The target was single-stranded DNA-binding protein from Streptomycetaceae.

Target sequence: MNETLVTVVGNVATEPETHVTATGVPMTRFRLATTARRWDAERGGWTDGSTSFFTVRAWRNLAGNVKESIGLGEPLLVQGRLRIREEEKDGRRYLSAEIEAVSVGHDLSRGLSRFTRGAPAPAAARGERTDQHRRTEPAAPEPPPAMAPVP

Starting minibinder sequence: MSKMKKIALELLKEVLGKPPSPEELEAGTLMMYVVAFNGEDKMTEEFYEKFVSNYEDKEIRETLKKFFKLVKKHFKLVKEAFEEEISQ

Computed backbone of the complex, before any changes:
Amino acid sequence: MNETLVTVVGNVATEPETHVTATGVPMTRFRLATTARRWDAERGGWTDGSTSFFTVRAWRNLAGNVKESIGLGEPLLVQGRLRIREEEKDGRRYLSAEIEAVSVGHDLSRGLSRFTRGAPAPAAARGERTDQHRRTEPAAPEPPPAMAPVP
Amino acid sequence: MSKMKKIALELLKEVLGKPPSPEELEAGTLMMYVVAFNGEDKMTEEFYEKFVSNYEDKEIRETLKKFFKLVKKHFKLVKEAFEEEISQ
Repeated sequence: MNETLVTVVGNVATEPETHVTATGVPMTRFRLATTARRWDAERGGWTDGSTSFFTVRAWRNLAGNVKESIGLGEPLLVQGRLRIREEEKDGRRYLSAEIEAVSVGHDLSRGLSRFTRGAPAPAAARGERTDQHRRTEPAAPEPPPAMAPVP
Repeated sequence: MSKMKKIALELLKEVLGKPPSPEELEAGTLMMYVVAFNGEDKMTEEFYEKFVSNYEDKEIRETLKKFFKLVKKHFKLVKEAFEEEISQ
């Protein structure tokens, strides 16, 4: 089956949280709020449409970079593979749009960002070898299929 | 203008005693969506501080602080507007 690649623009709606899977793969998750803009022909201008929420998952090296770089309320561009899943919250079921992120960045049309190359990973504070954390899967990060395995 | 944005406008006018700037309205509207999505039990001082940490303008931060308290006071109204919007 072909992947659905999407790019979405929105604001961080939950604090990014990092988890480690049963197989030791780091993942950072957050929600992204997006508001569609609609052309209002009667007013001759753009107006707000509906707001949607996406679950964004970032894996491996991207997970650490997102955790260190992205905070609540911040404007983002997220590119990745779209999946639609059924989720449960507080006993209620709802459809969730999930993005397995390939790239995450600040939306500079909405503000400023500071870039750091080679910023120390958390291991720099403890003297651990950082390359070992990244050697489980060399090459481009493929979001693992069904990487939300329940351990 | 969405109902969420209309509520944000009215609550910001209450905080400021005058109409908010476009920047204040955008920030307040975003804050309302975020708190409505997360729920009233998540409206803590820590949550607020993280939300505003990237706003450099002191006036906007002071406005958002008062606004956050007012949104919490009127959370039922805010949540009802949010639920109405996402159900459409």

Every structure and every effect on binding described here was predicted by computation, and none was measured.

When K50L was modeled, the complex with the target was greatly destabilized. In the starting design, K50 on the binder's third helix lay against E15, in a target loop, and formed a salt bridge with it. Leucine has no charge to offer a carboxylate, and the variant could not be placed on the target with confidence. The lost ion pair was a likely cause, and the starting design remained the running best.

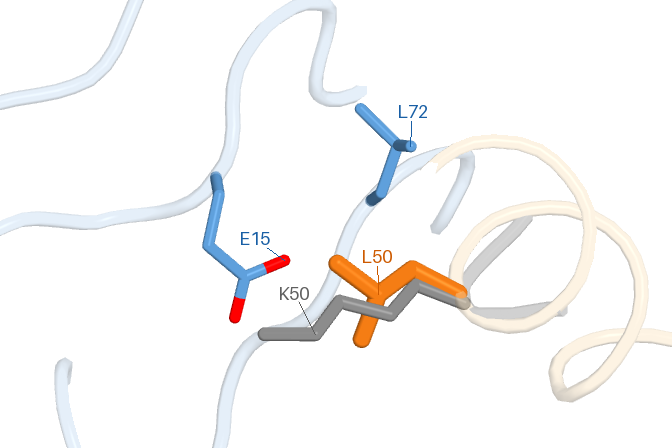
K50L laid onto the earlier design's pose near target E15 and L72, with the old side chain in gray, the new one in orange and target residues in blue. These views use one predicted model apiece and draw its polar contacts as dashes; the text follows the consensus of the predictions, so the two can differ.

Variant F82V gave a loss in predicted affinity and was set aside. F82, on the binder's fourth helix, had rested against F53 on a target strand, whereas valine made no lasting contact with the target. The shorter side chain probably could not reach the aromatic ring. Binder K50 also lost its close packing with target E15.

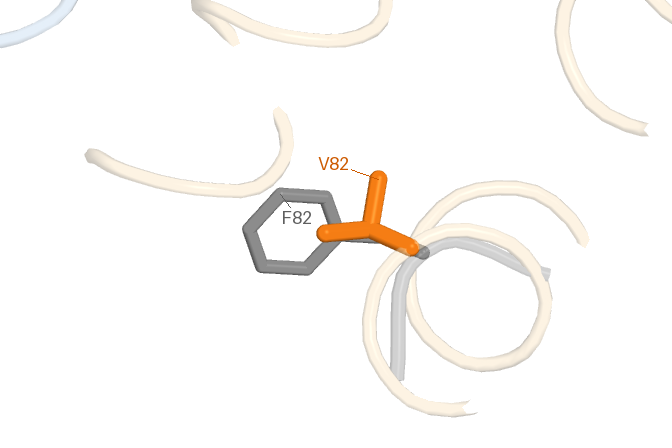
F82V, with the old binder laid onto the new pose and no target residue near enough to draw.

The F37V variant showed better predicted binding and became the running best. On the binder's second helix, F37 had touched target T14, R31 and F53. Valine kept only the contact with F53, and binder K50 again lost its packing with E15 while retaining the salt bridge. The contacts alone did not explain the gain, although the large ring may have been crowded among its three neighbors.

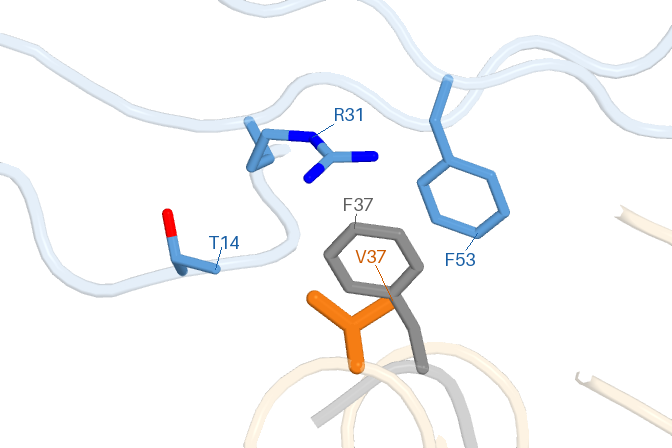
F37V beside target T14, R31 and F53.

On this prediction, K50Q would have made binding much weaker than that of the running best, now the F37V design. Glutamine replaced the salt bridge to target E15 with a hydrogen bond and leaned against target L72, while binder N54 gained a contact with target G73. These additions did not compensate. A neutral amide attracts a carboxylate less strongly than lysine does, so the result suggested that the charge itself mattered.

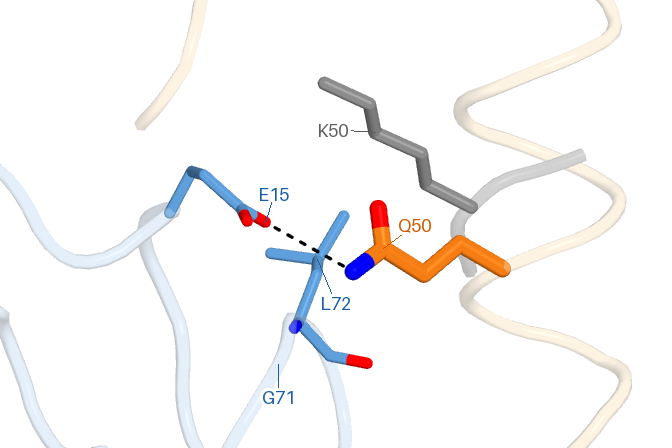
K50Q with target E15, G71 and L72.

The next variant, L30N, was predicted to bind far more weakly than the running best. L30, on the binder's second helix, had lain against N11 on a target strand. Pairing one asparagine with another might seem reasonable, yet the variant yielded no reliable bound arrangement. The leucine had probably supplied a nonpolar surface of the right shape, which a shorter, polar side chain could not reproduce.

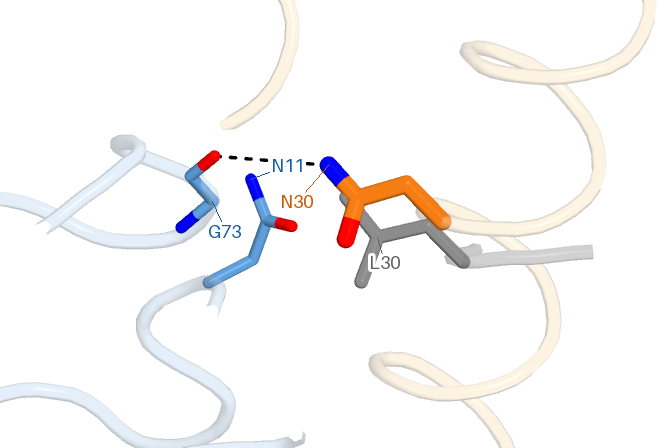
L30N near target N11 and G73.

Consider L30I/I86T, which tended to worsen binding in the model. Isoleucine at binder position 30 still met target N11. On the fourth helix, I86 had only grazed target F53, and threonine settled against it. Binder Y33 also gained a hydrogen bond to target T51, and K50 regained its packing with E15. The added contacts did not account for the decline, which could not be assigned to either change alone, and neither was kept.

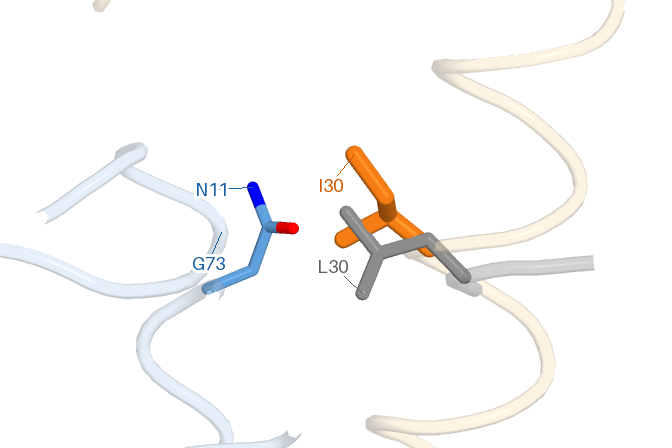
L30I next to target N11 and G73.

When K50F was modeled, the complex was strongly destabilized. The aromatic ring could not replace the binder lysine's salt bridge to target E15, and no dependable binding geometry emerged. Aliphatic, polar and aromatic replacements had now all fared badly at this position. Their common feature was the loss of positive charge, which made it the most economical explanation.

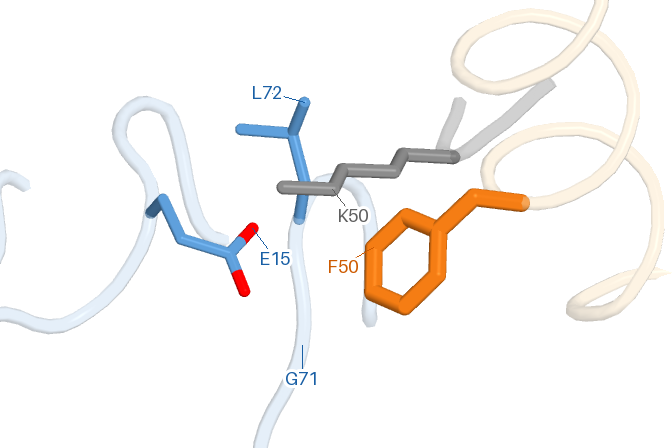
K50F among target E15, G71 and L72.

Variant F51N/F82E suffered a large loss in predicted affinity, and its placement on the target was uncertain. In the running best, F51 on the binder's third helix lightly brushed target L72 and G73, while F82 lay against target F53. Both rings were exchanged for polar groups, one of them charged, which would be expected to suit these nonpolar neighbors poorly. The result agreed with F82V but did not reveal the separate cost of changing F51.

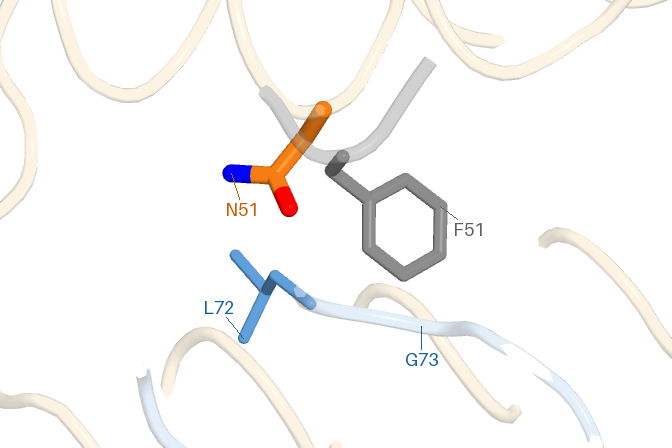
F51N laid onto the earlier design's pose, with target L72 and G73.

The F47Q/I86L variant showed poorer predicted binding. F47, on the binder's third helix, had covered L72 in a target loop, whereas glutamine only skimmed L72 and E15. Leucine at binder position 86 made firmer contact with target F53 than isoleucine had, and the hydrogen bond from binder Y33 to target T51 reappeared. Reduced cover over L72 might have outweighed these gains, but the two changes were not tested separately.

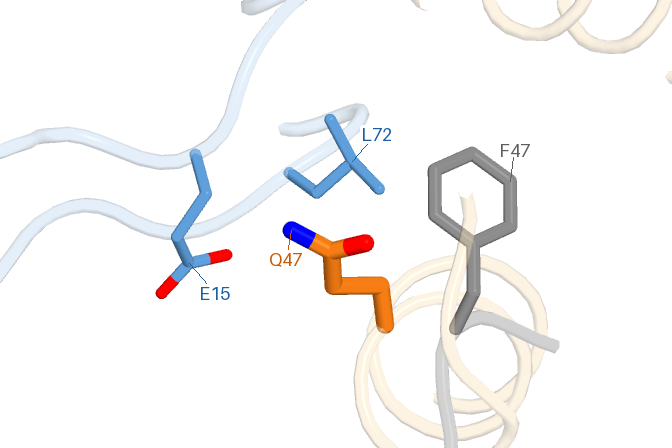
F47Q near target E15 and L72.

On this prediction, N38Y/N54Y would have made binding much weaker. N38, on the binder's second helix, had formed a hydrogen bond to the backbone of target A13. N54, in a binder loop, had made only glancing contact with target L72, G73 and E74. With both tyrosines present, the model found no convincing way to seat the binder. A backbone hydrogen bond demands precise reach, which tyrosine was unlikely to preserve, although bulk at either position could have contributed.

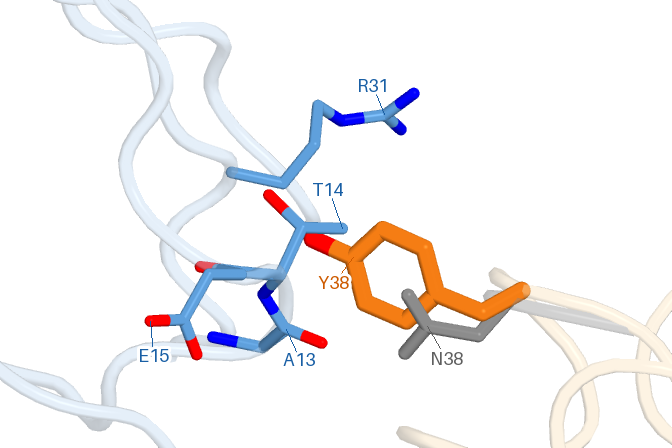
N38Y laid onto the earlier design's pose, alongside target A13, T14, E15 and R31.

With L30V, the binder was expected to bind far more weakly than the running best. Valine still touched target N11, as leucine had, so the contacts offered no clear explanation. Together with L30N, the result suggested that nonpolar character was not enough at this position and that leucine's length and shape mattered too. Valine branches close to the backbone and also favors a helix less than leucine does.

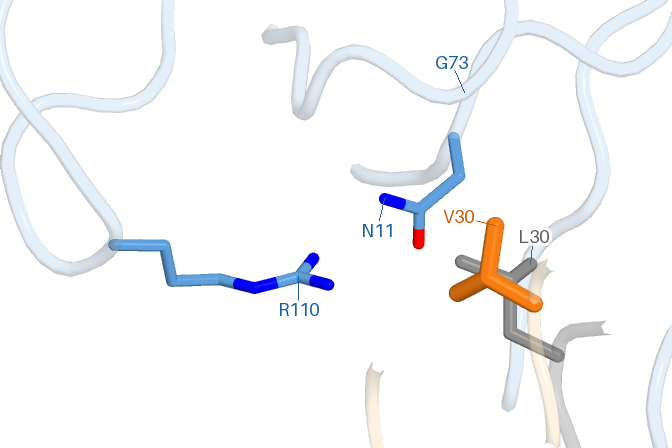
L30V with target N11, G73 and R110.

Consider L30Q/V34F, which sharply worsened predicted binding and left the binder without a credible position on the target. Both changes lay on the second helix, where L30 had met target N11 and V34 had nestled against target A13 and L72. Glutamine introduced a polar group where asparagine had already fared badly, and phenylalanine added considerable bulk in place of a compact side chain. Either could have disrupted the fit.

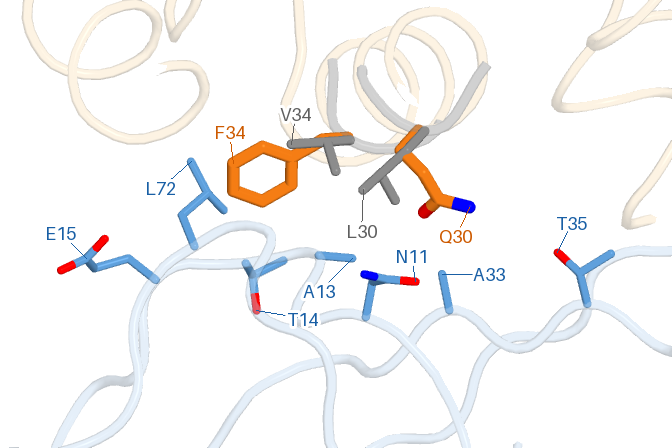
V34F and L30Q laid onto the earlier design's pose, near target residues including N11, A13 and L72.

When E26D/L30Q was modeled, the complex was greatly destabilized, and no trustworthy bound structure was obtained. E26, on the binder's second helix, had formed a salt bridge with R110 in a target loop. Aspartate retained the charge but was one methylene shorter, which could have strained that pairing. Because L30Q also replaced the leucine beside target N11, the variant did not establish whether aspartate alone would be tolerated.

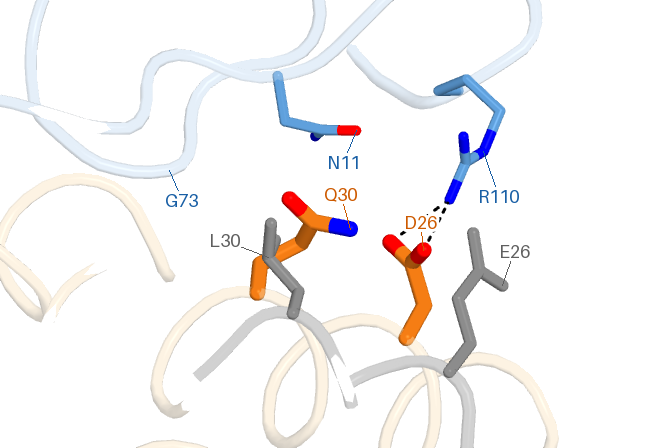
L30Q and E26D with target N11, G73 and R110.

Variant V34Y/F47R gave a large loss in predicted affinity, with no well-defined mode of binding. Binder V34 had contacted target A13 and L72, and binder F47 had also rested on L72. The changes thus brought a bulky ring and a positive charge toward the same target leucine. Crowding and a poor chemical match were both plausible causes, and the F37V design remained the running best.

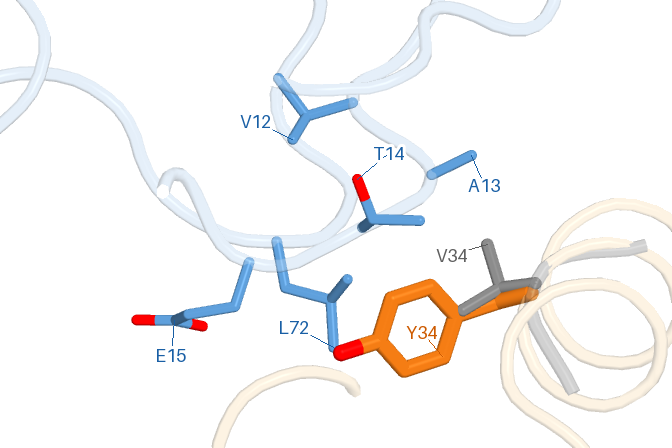
V34Y laid onto the earlier design's pose, with target V12, A13, T14, E15 and L72.

The K5R/I86M variant showed better predicted binding, and both changes were carried forward in the new running best. On the binder's first helix, arginine preserved the salt bridge that K5 had made with target D48 and added close packing against it. Methionine at binder position 86 lay against target F53, which isoleucine had scarcely reached, and binder V37 gained a contact with target A13.

Arginine's broad guanidinium group suits a carboxylate, and methionine's flexible chain can adapt to an aromatic ring, so either change might have helped. Threonine and leucine at position 86 had also reached F53 in variants that fared worse, so that contact alone did not guarantee a gain.

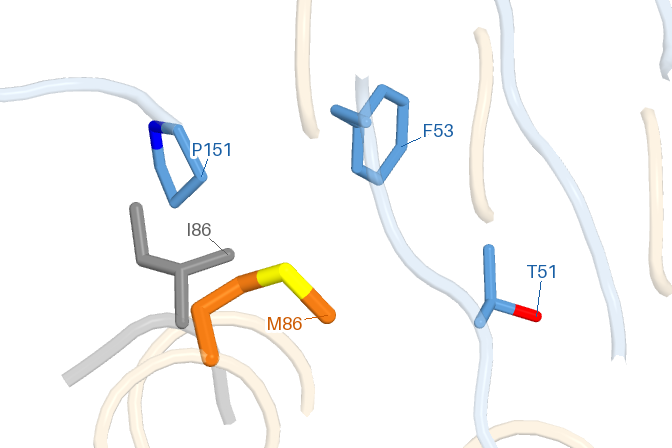
I86M beside target T51, F53 and P151.

On this prediction, V34I/F47S would have left binding about the same, and it was not adopted. Isoleucine kept the binder valine's contacts with target A13 and L72, while serine retained only a trace of the F47 contact with L72. Binder Y33 gained a hydrogen bond to target T51, and binder N54 gained one to the backbone of L72. These bonds or the larger isoleucine may have offset the missing ring. At least in this combination, F47 was dispensable.

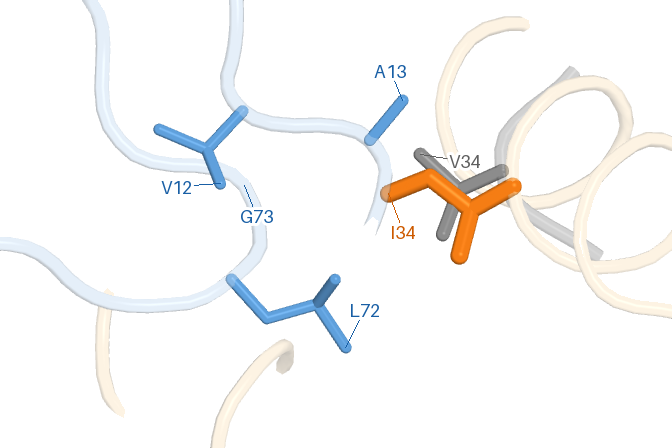
V34I among target V12, A13, L72 and G73.

With V34Y alone, the binder was predicted to bind far more weakly than the running best. Tyrosine kept the contacts with target A13 and L72, touched target V12 and formed a hydrogen bond to its backbone. However, the binder shifted. Its E26 lost the salt bridge to target R110 and came near the like-charged target D48, while L30 left target N11 and F51 left target L72.

New contacts from binder N38 to target T14 and from binder K50 to target L72 did not make up the difference. The ring was probably too large for the site, a reading consistent with both earlier variants that carried an aromatic residue at position 34.

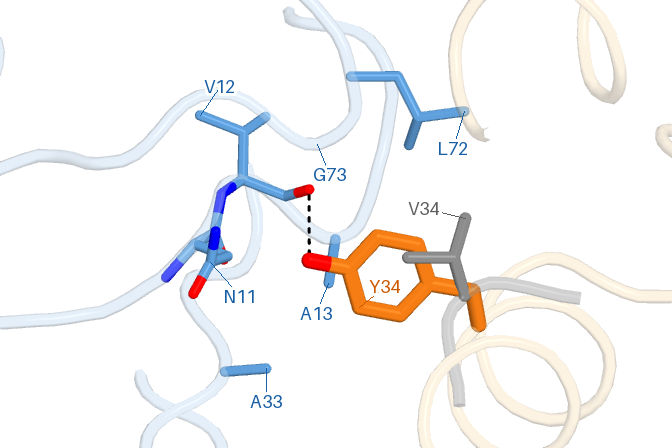
V34Y with target N11, V12, A13, A33, L72 and G73.

Consider I60L/V71A, which left predicted binding essentially unchanged and was not retained. Both positions lay on the binder's fourth helix, and neither made sustained contact with the target before or after the changes. Modest nonpolar substitutions away from the interface apparently mattered little here.

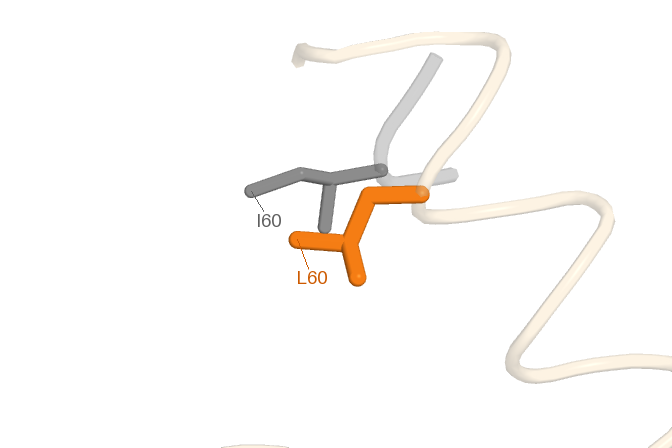
I60L, with no target residue close enough to be shown.

When F47W was modeled, the complex was strongly destabilized. Tryptophan lay against target L72 just as the binder's phenylalanine had, so the contacts did not explain the loss. Since serine had been tolerated here alongside V34I, the larger ring system may have fitted poorly against the target or within the binder itself.

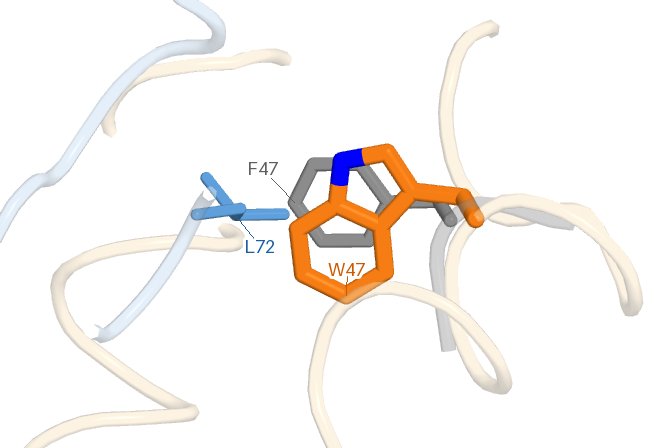
F47W next to target L72.

The best design overall carried K5R/F37V/I86M. It was predicted to bind far better than the starting design, and its interface was modeled with confidence.

Final sequence: MSKMRKIALELLKEVLGKPPSPEELEAGTLMMYVVAVNGEDKMTEEFYEKFVSNYEDKEIRETLKKFFKLVKKHFKLVKEAFEEEMSQ

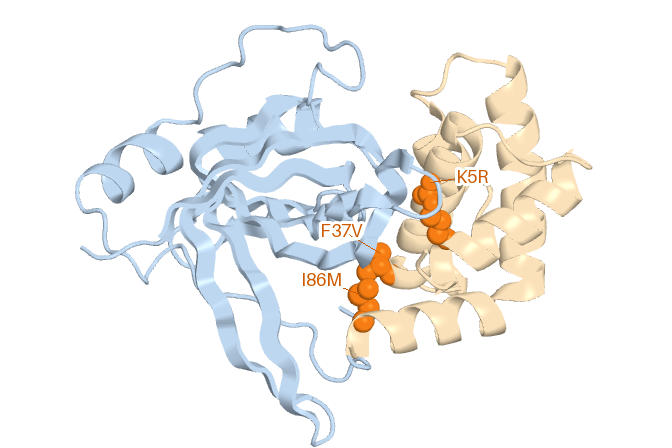
The whole final complex, with the target in pale blue, the binder in pale orange and the side chains that differ from the start as orange spheres.

For this target, the predictions favored a closely fitted, largely nonpolar interface supported by salt bridges. The clearest need was a positive charge at binder position 50, where lysine faced target E15. The best design also paired binder E26 with target R110 and binder R5 with target D48, though neither position was changed on its own.

Along the binder's second helix, the predictions favored leucine at position 30 against target N11, a compact aliphatic residue at 34 against target A13 and L72, and valine over phenylalanine at 37, between target A13 and F53. Binder N38 supplied a hydrogen bond to the A13 backbone, and Y33 lay against target T51 and F53. Target F53 was further covered by the binder's phenylalanine at 82, preferred to valine, and by methionine at 86, whose benefit was seen only together with K5R. Binder F47 and F51 covered target L72, although position 47 allowed some latitude.

The predictions argued against neutral residues at 50, polar or shorter ones at 30, aromatic rings at 34 and tryptophan at 47. They favored side chains that fitted without displacing the binder, and additional contacts alone were an unreliable guide to improvement.